The site on this Lachnospiraceae DUF3848 domain-containing protein posed a mixed chemical problem. It is largely helical and rich in carboxylates, which are costly to remove from water without polar partners, yet it also presents aromatic and aliphatic side chains that a binder might bury.

Target sequence: MIRGDKMISLEKRYENFKSTIEECGSYLLLEDDDTIKHNLFEEFSIDIISFLHEDTLNLFLDEGMIDNDILEKSIELRNAYLELERIPDMLNVETVKTSEKWKNILRKSDEISELLYW

Starting nanobody (VHH): QVQLVESGGALVQPGGSLRLSCAASGFTLGPGIMSWYRQAPGKEREWVAAITLLSGRISYEDSVKGRFTISRDDARNTVYLQMNSLKPEDTAVYYCARTIPGRGPRIIYWGQGTQVTVSS

Residues are numbered sequentially along each chain, not by an antibody scheme. All structures were predicted, and every effect on binding was assessed from those models rather than measured.

In the starting model, the first parent, CDR1 and CDR2 gathered around target E114. CDR2 also covered target L115 and W118, while CDR3 reached target Y27, S113 and Y117. All mutations were made in the binder.

Candidate 1 combined P31N, S55H and R103V and was predicted to bind far worse. In the parent, P31 rested on target D110, S55 hydrogen-bonded to target E114 through backbone and side chain, and R103 lay against target Y27 while pairing with E43. The variant could not be placed reliably, so the loss could not be traced to any one mutation.

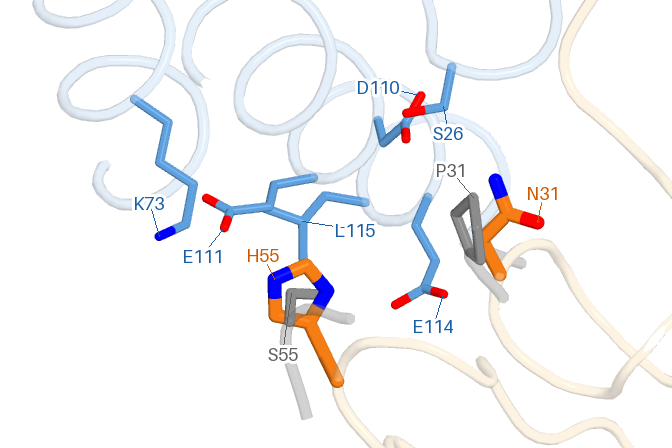
S55H and P31N near target D110, E114 and L115, with old side chains in gray, new ones in orange and target residues in blue. Dashes in these pictures mark polar contacts in a single prediction; the discussion ignores those that don't recur across predictions.

Candidate 2, with R103N and R106I in CDR3, underperformed in silico. N103 only grazed target Y27 and lacked the salt bridge to E43. I106 made no lasting contact, whereas the arginine had paired with target E22 and leaned on Y117. Removing long cationic side chains from beside an acidic surface was a plausible cost in this parent.

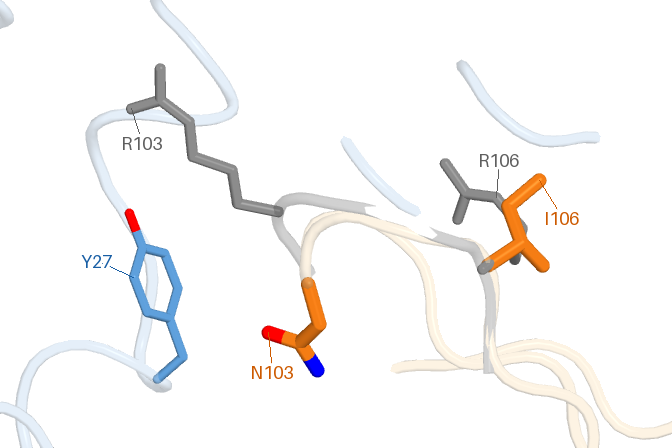
R103N and R106I with target Y27, the old binder superimposed on the new pose.

Candidate 3 carried S55I, R57K and P101A and was predicted to be neutral. I55 gave up the side-chain hydrogen bond to target E114 but kept the backbone one and touched target E111 and L115. K57 stayed against target L115 and W118 without arginine's salt bridges to D67 and D69, and A101 merely brushed target Y27 and S113. Either the lost contacts were dispensable or the mutations offset each other. The parent was retained.

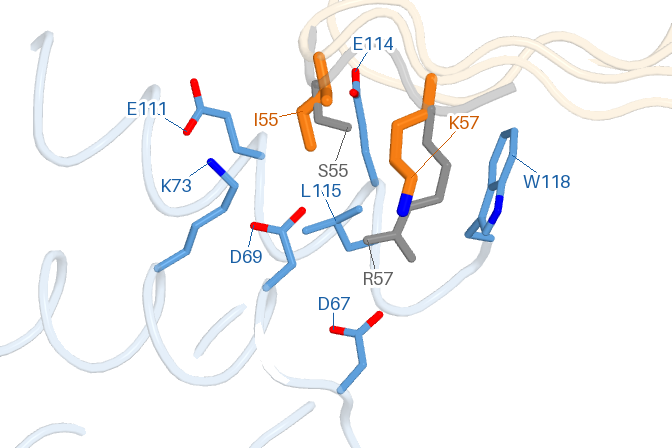
S55I and R57K among target D67, D69, E111, E114, L115 and W118.

In candidate 4, the CDR2 mutations L53H, R57L and I58Y were predicted to destabilize the complex severely. L53 had bonded to target E114 through its backbone, and I58 had hardly reached target W118. Leucine at 57 could not have reproduced arginine's ion pairs with target D67 and D69, but neither had the tolerated lysine. With no dependable pose, the cause stayed open.

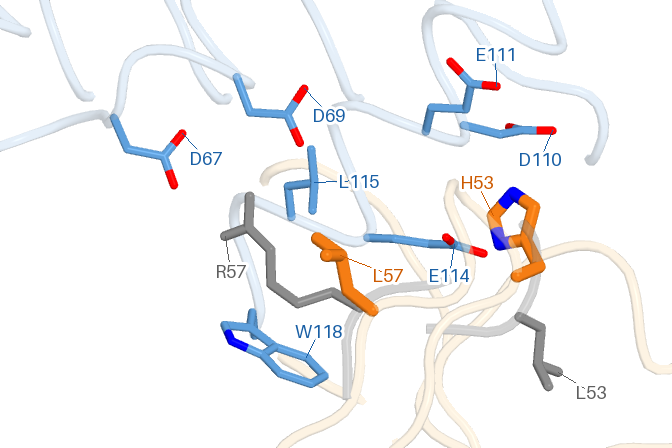
R57L and L53H overlaid on the parent's pose, near target D67, D69, E114 and W118.

Candidate 5 introduced P31N, T52F and R57F and was predicted to bind much worse. The small T52 had fitted against target E114 and W118, where a phenyl ring may have lacked room, and F57 removed a charge that had faced target D67 and D69. Binder P31 was also lost again. These explanations rested on the parent's contacts, since the variant's placement was uncertain.

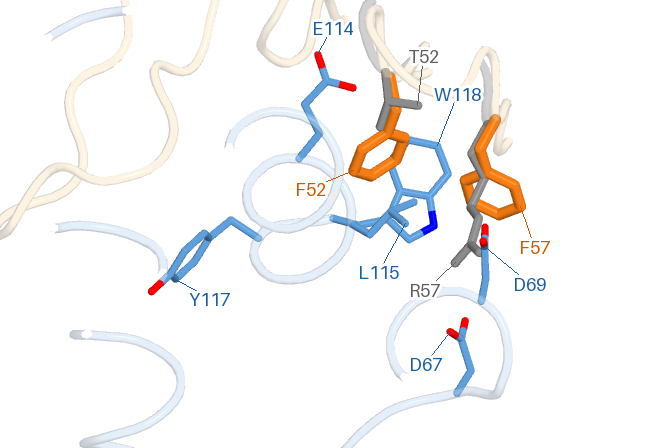
R57F and T52F overlaid on the parent's pose, with target D67, D69, E114 and W118.

Candidate 6, pairing P31D with S55K, was predicted to be strongly deleterious. No convincing complex emerged. Aspartate put a negative charge where proline had touched target D110, suggesting repulsion, and it also released proline's restraint on the CDR1 backbone. Lysine at 55 might seem to complement target E114, but any such attraction failed to rescue the pair.

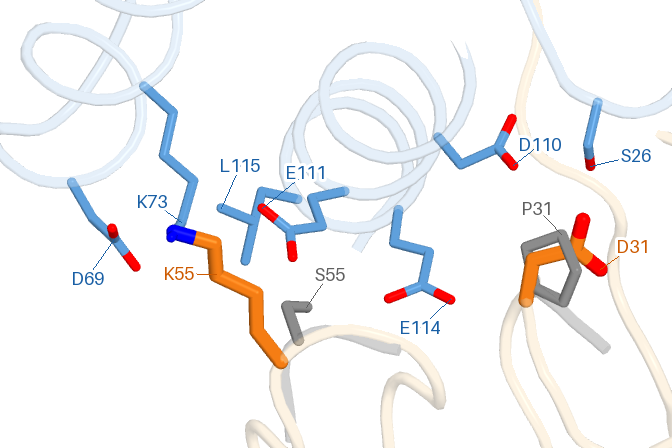
S55K and P31D superimposed on the parent's pose, near target D110, E111, E114 and L115.

With T52Q, S59G and R106T, candidate 7 underperformed by a wide margin in silico. Binder T52 and S59 had both bordered target W118, so lengthening one and deleting the other's side chain may have spoiled the fit around the indole. Threonine also lacked the charge that had linked R106 to target E22. The new pose was too uncertain to separate these effects.

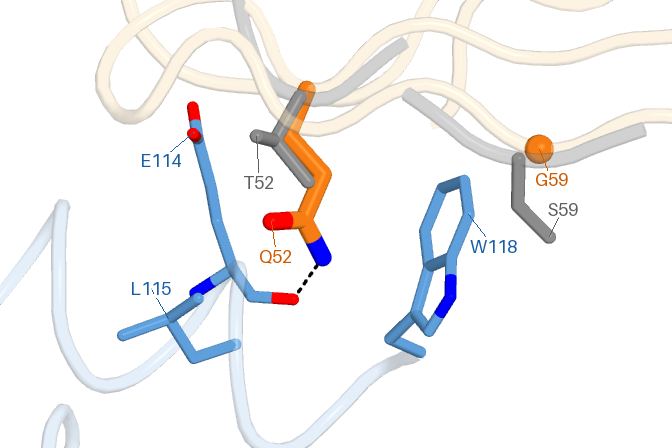
T52Q and S59G beside target E114, L115 and W118.

Candidate 8 made the single mutation R57Y and was predicted to bind worse. Arginine had lain along target L115 and W118 with its charged tip at D67 and D69, while the tyrosine variant had no trustworthy pose. Since lysine had been tolerated, and leucine and phenylalanine had appeared only in poor candidates, the position seemed to prefer a flexible cation, even one without direct salt bridges.

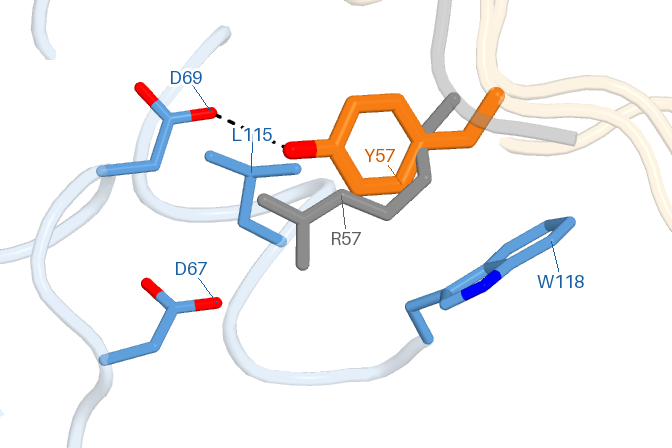
R57Y with target D67, D69, L115 and W118.

Candidate 9 joined L54R to R103Y and was predicted to destabilize the complex. R54 kept the backbone bond to target E114 but lost leucine's contact with D110 and brought a positive charge close to target R107. Y103 stayed on target Y27, trading the E43 salt bridge for a hydrogen bond to target E31, and binder R106 gained a bond to the backbone of target Y117. Repulsion at 54 was a reasonable suspect, since even an acidic surface has local positive charges.

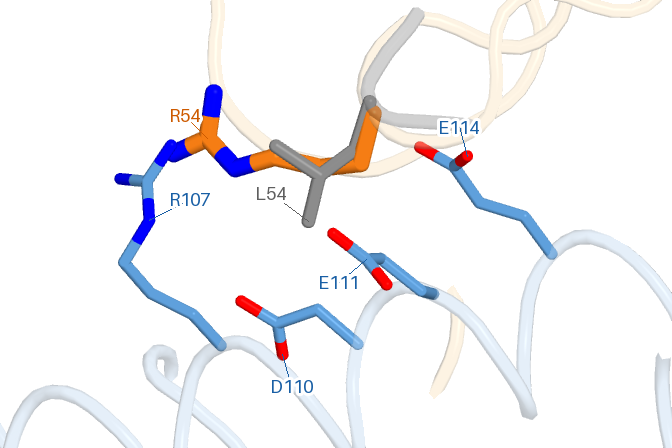
L54R near target R107, D110, E111 and E114.

Candidate 10, P101I alone, was predicted to bind better. Proline had contacted target S113, and isoleucine kept that contact while extending to the ring of target Y117. Binder P31 also gained contact with target E114, while binder R106 came off Y117. A larger, branched hydrocarbon probably covered the aromatic surface more effectively, although freeing the CDR3 backbone may also have helped. This became the parent.

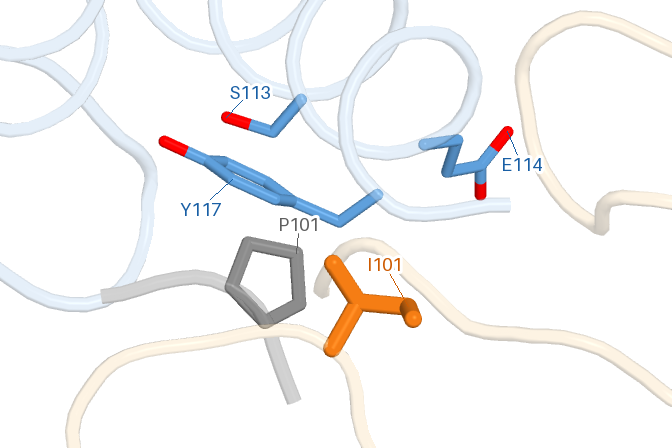
P101I beside target S113, E114 and Y117.

Candidate 11 added L29H and S55A and outperformed that parent in silico. Binder position 29 only skimmed target S26, before and after. A55 lost the hydroxyl bond to target E114 but preserved the backbone bond and the packing against E111 and L115, and binder I101 now reached E114 as well. As in candidate 3, the serine hydroxyl appeared unnecessary, though the gain could not be assigned to either mutation. Both were carried forward.

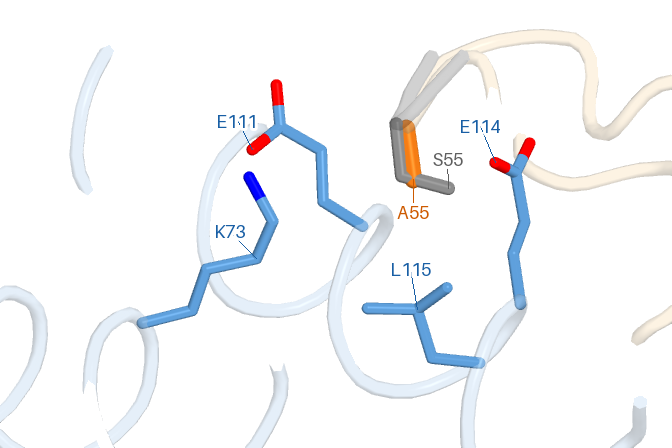
S55A with target K73, E111, E114 and L115.

In candidate 12, G32S, G102L and R106I were together predicted to stabilize the complex. S32 retained the backbone bond to target E114, and L102, like the glycine, found no consistent partner. I106 lay against target Y117, as R106 again had in this parent. Contact with target S113 passed from binder I101 to P31. These small shifts did not explain the gain. R106I had also been part of the unfavorable candidate 2, so its neighbors or companion mutations may have mattered. All three entered the parent.

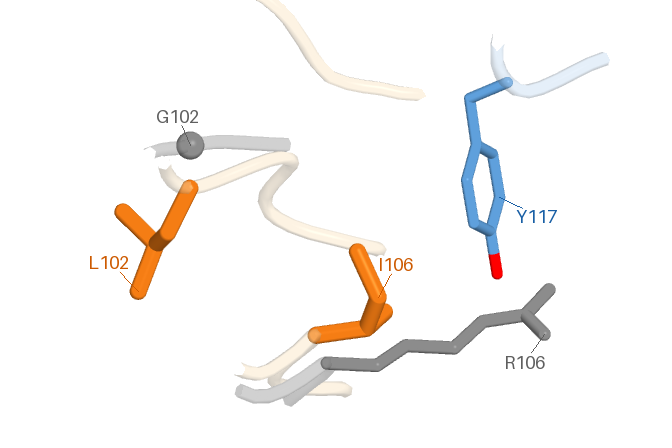
R106I and G102L with target Y117.

Candidate 13 contained only P105S, which was predicted to be neutral. Proline had made no persistent contact, and serine scarcely reached target Y117. Elsewhere, binder I101 regained target S113, L102 met target Y27, and R103 exchanged a hydrogen bond to Y27 for a salt bridge to target E31. Binder I33 and T99 both left Y117. The gains and losses seemed to cancel, and the parent stood.

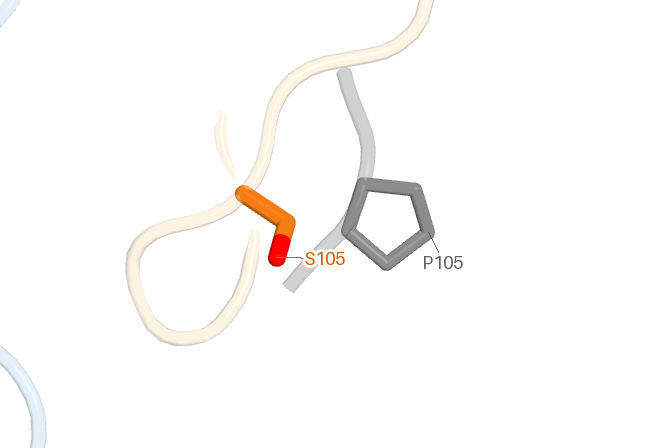
P105S, with no target residue near enough to be drawn.

Candidate 14 brought together P31L, L54F and I101F and was predicted to be highly deleterious. In the parent, P31 fitted against target D110, S113 and E114, L54 made backbone bonds to target R107 and E114, and I101 covered target E114 and Y117. Enlarging all three may have crowded the helix around E114, but there was no reliable model to confirm it.

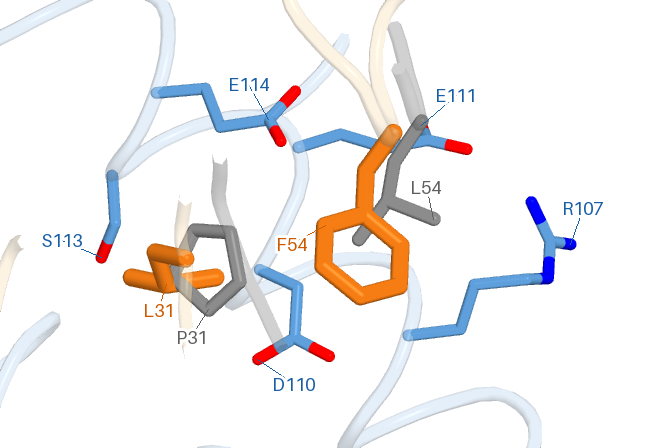
L54F and P31L near target R107, D110, S113 and E114.

Candidate 15, bearing P31Y, T52R and L54W, was predicted to bind far worse. Again, three residues that touched target E114 became bulkier, and no credible binding pose remained. Arginine offered a complementary charge, but the added volume plausibly kept the binder's loop backbones from approaching the glutamate.

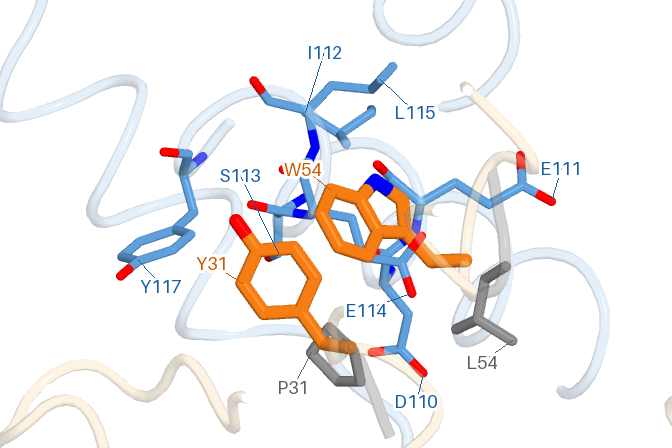
L54W and P31Y overlaid on the parent's pose, with target D110, E111, S113 and E114.

Candidate 16 combined L53I, S59T and P105S and was predicted to be beneficial. I53 kept the backbone bond to target E114, and S105 had no regular contact. T59 hydrogen-bonded to target W118, which serine had only rested against, and binder framework residue W47 met that indole as R57 withdrew from it. Binder I101 gained target S113 and L102 gained target Y27, while R103 lost its hydrogen bond to Y27. Threonine's methyl group may have oriented its hydroxyl toward W118. P105S alone had been neutral, but no variant separated S59T from L53I. All three were kept.

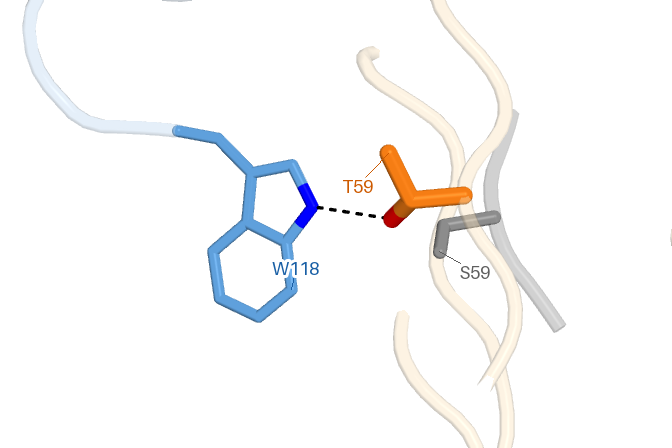
S59T beside target W118.

Candidate 16 was the best design overall, with a confidently modelled interface, and was predicted to bind far better than the starting nanobody. It carried L29H, G32S, L53I, S55A, S59T, P101I, G102L, P105S and R106I.

Final sequence: QVQLVESGGALVQPGGSLRLSCAASGFTHGPSIMSWYRQAPGKEREWVAAITILAGRITYEDSVKGRFTISRDDARNTVYLQMNSLKPEDTAVYYCARTIILRGSIIIYWGQGTQVTVSS

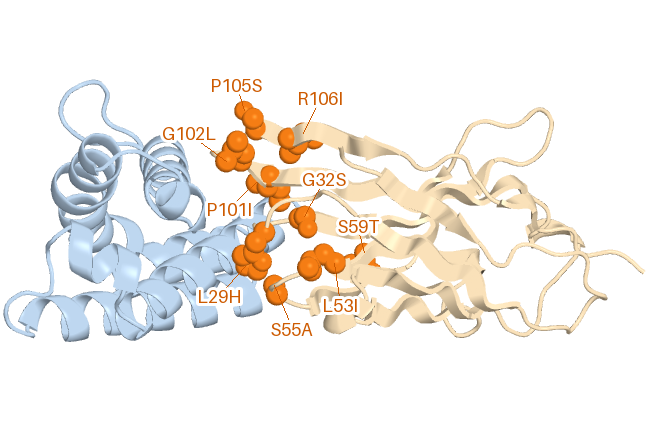
The whole final complex, with the target in pale blue, the binder in pale orange and side chains that differ from the start as orange spheres.

The predictions favored a binder that held target E114 with backbone hydrogen bonds from positions 32, 53, 54 and 55, surrounded by compact or aliphatic side chains: proline at 31, threonine at 52, leucine or isoleucine at 53 and leucine at 54. Alanine sufficed at 55. They also favored largely nonpolar cover for the target's rings, with binder I33, T99, I101 and I106 on target Y117, and binder I33, W47, A50 and T52 on target W118, joined by a hydrogen bond from T59. Isoleucine at 101 was the only gain shown in isolation. A flexible cation suited position 57, facing target D67 and D69, while binder L102 and R103 covered target Y27.

The predictions disfavored tyrosine at 57 and, on the weaker evidence of combined mutations, replacing P31, enlarging T52, or placing an aromatic ring or a positive charge at 54, next to target R107. For all its acidity, this site appeared to reward close backbone approach and aliphatic packing more than added positive charge.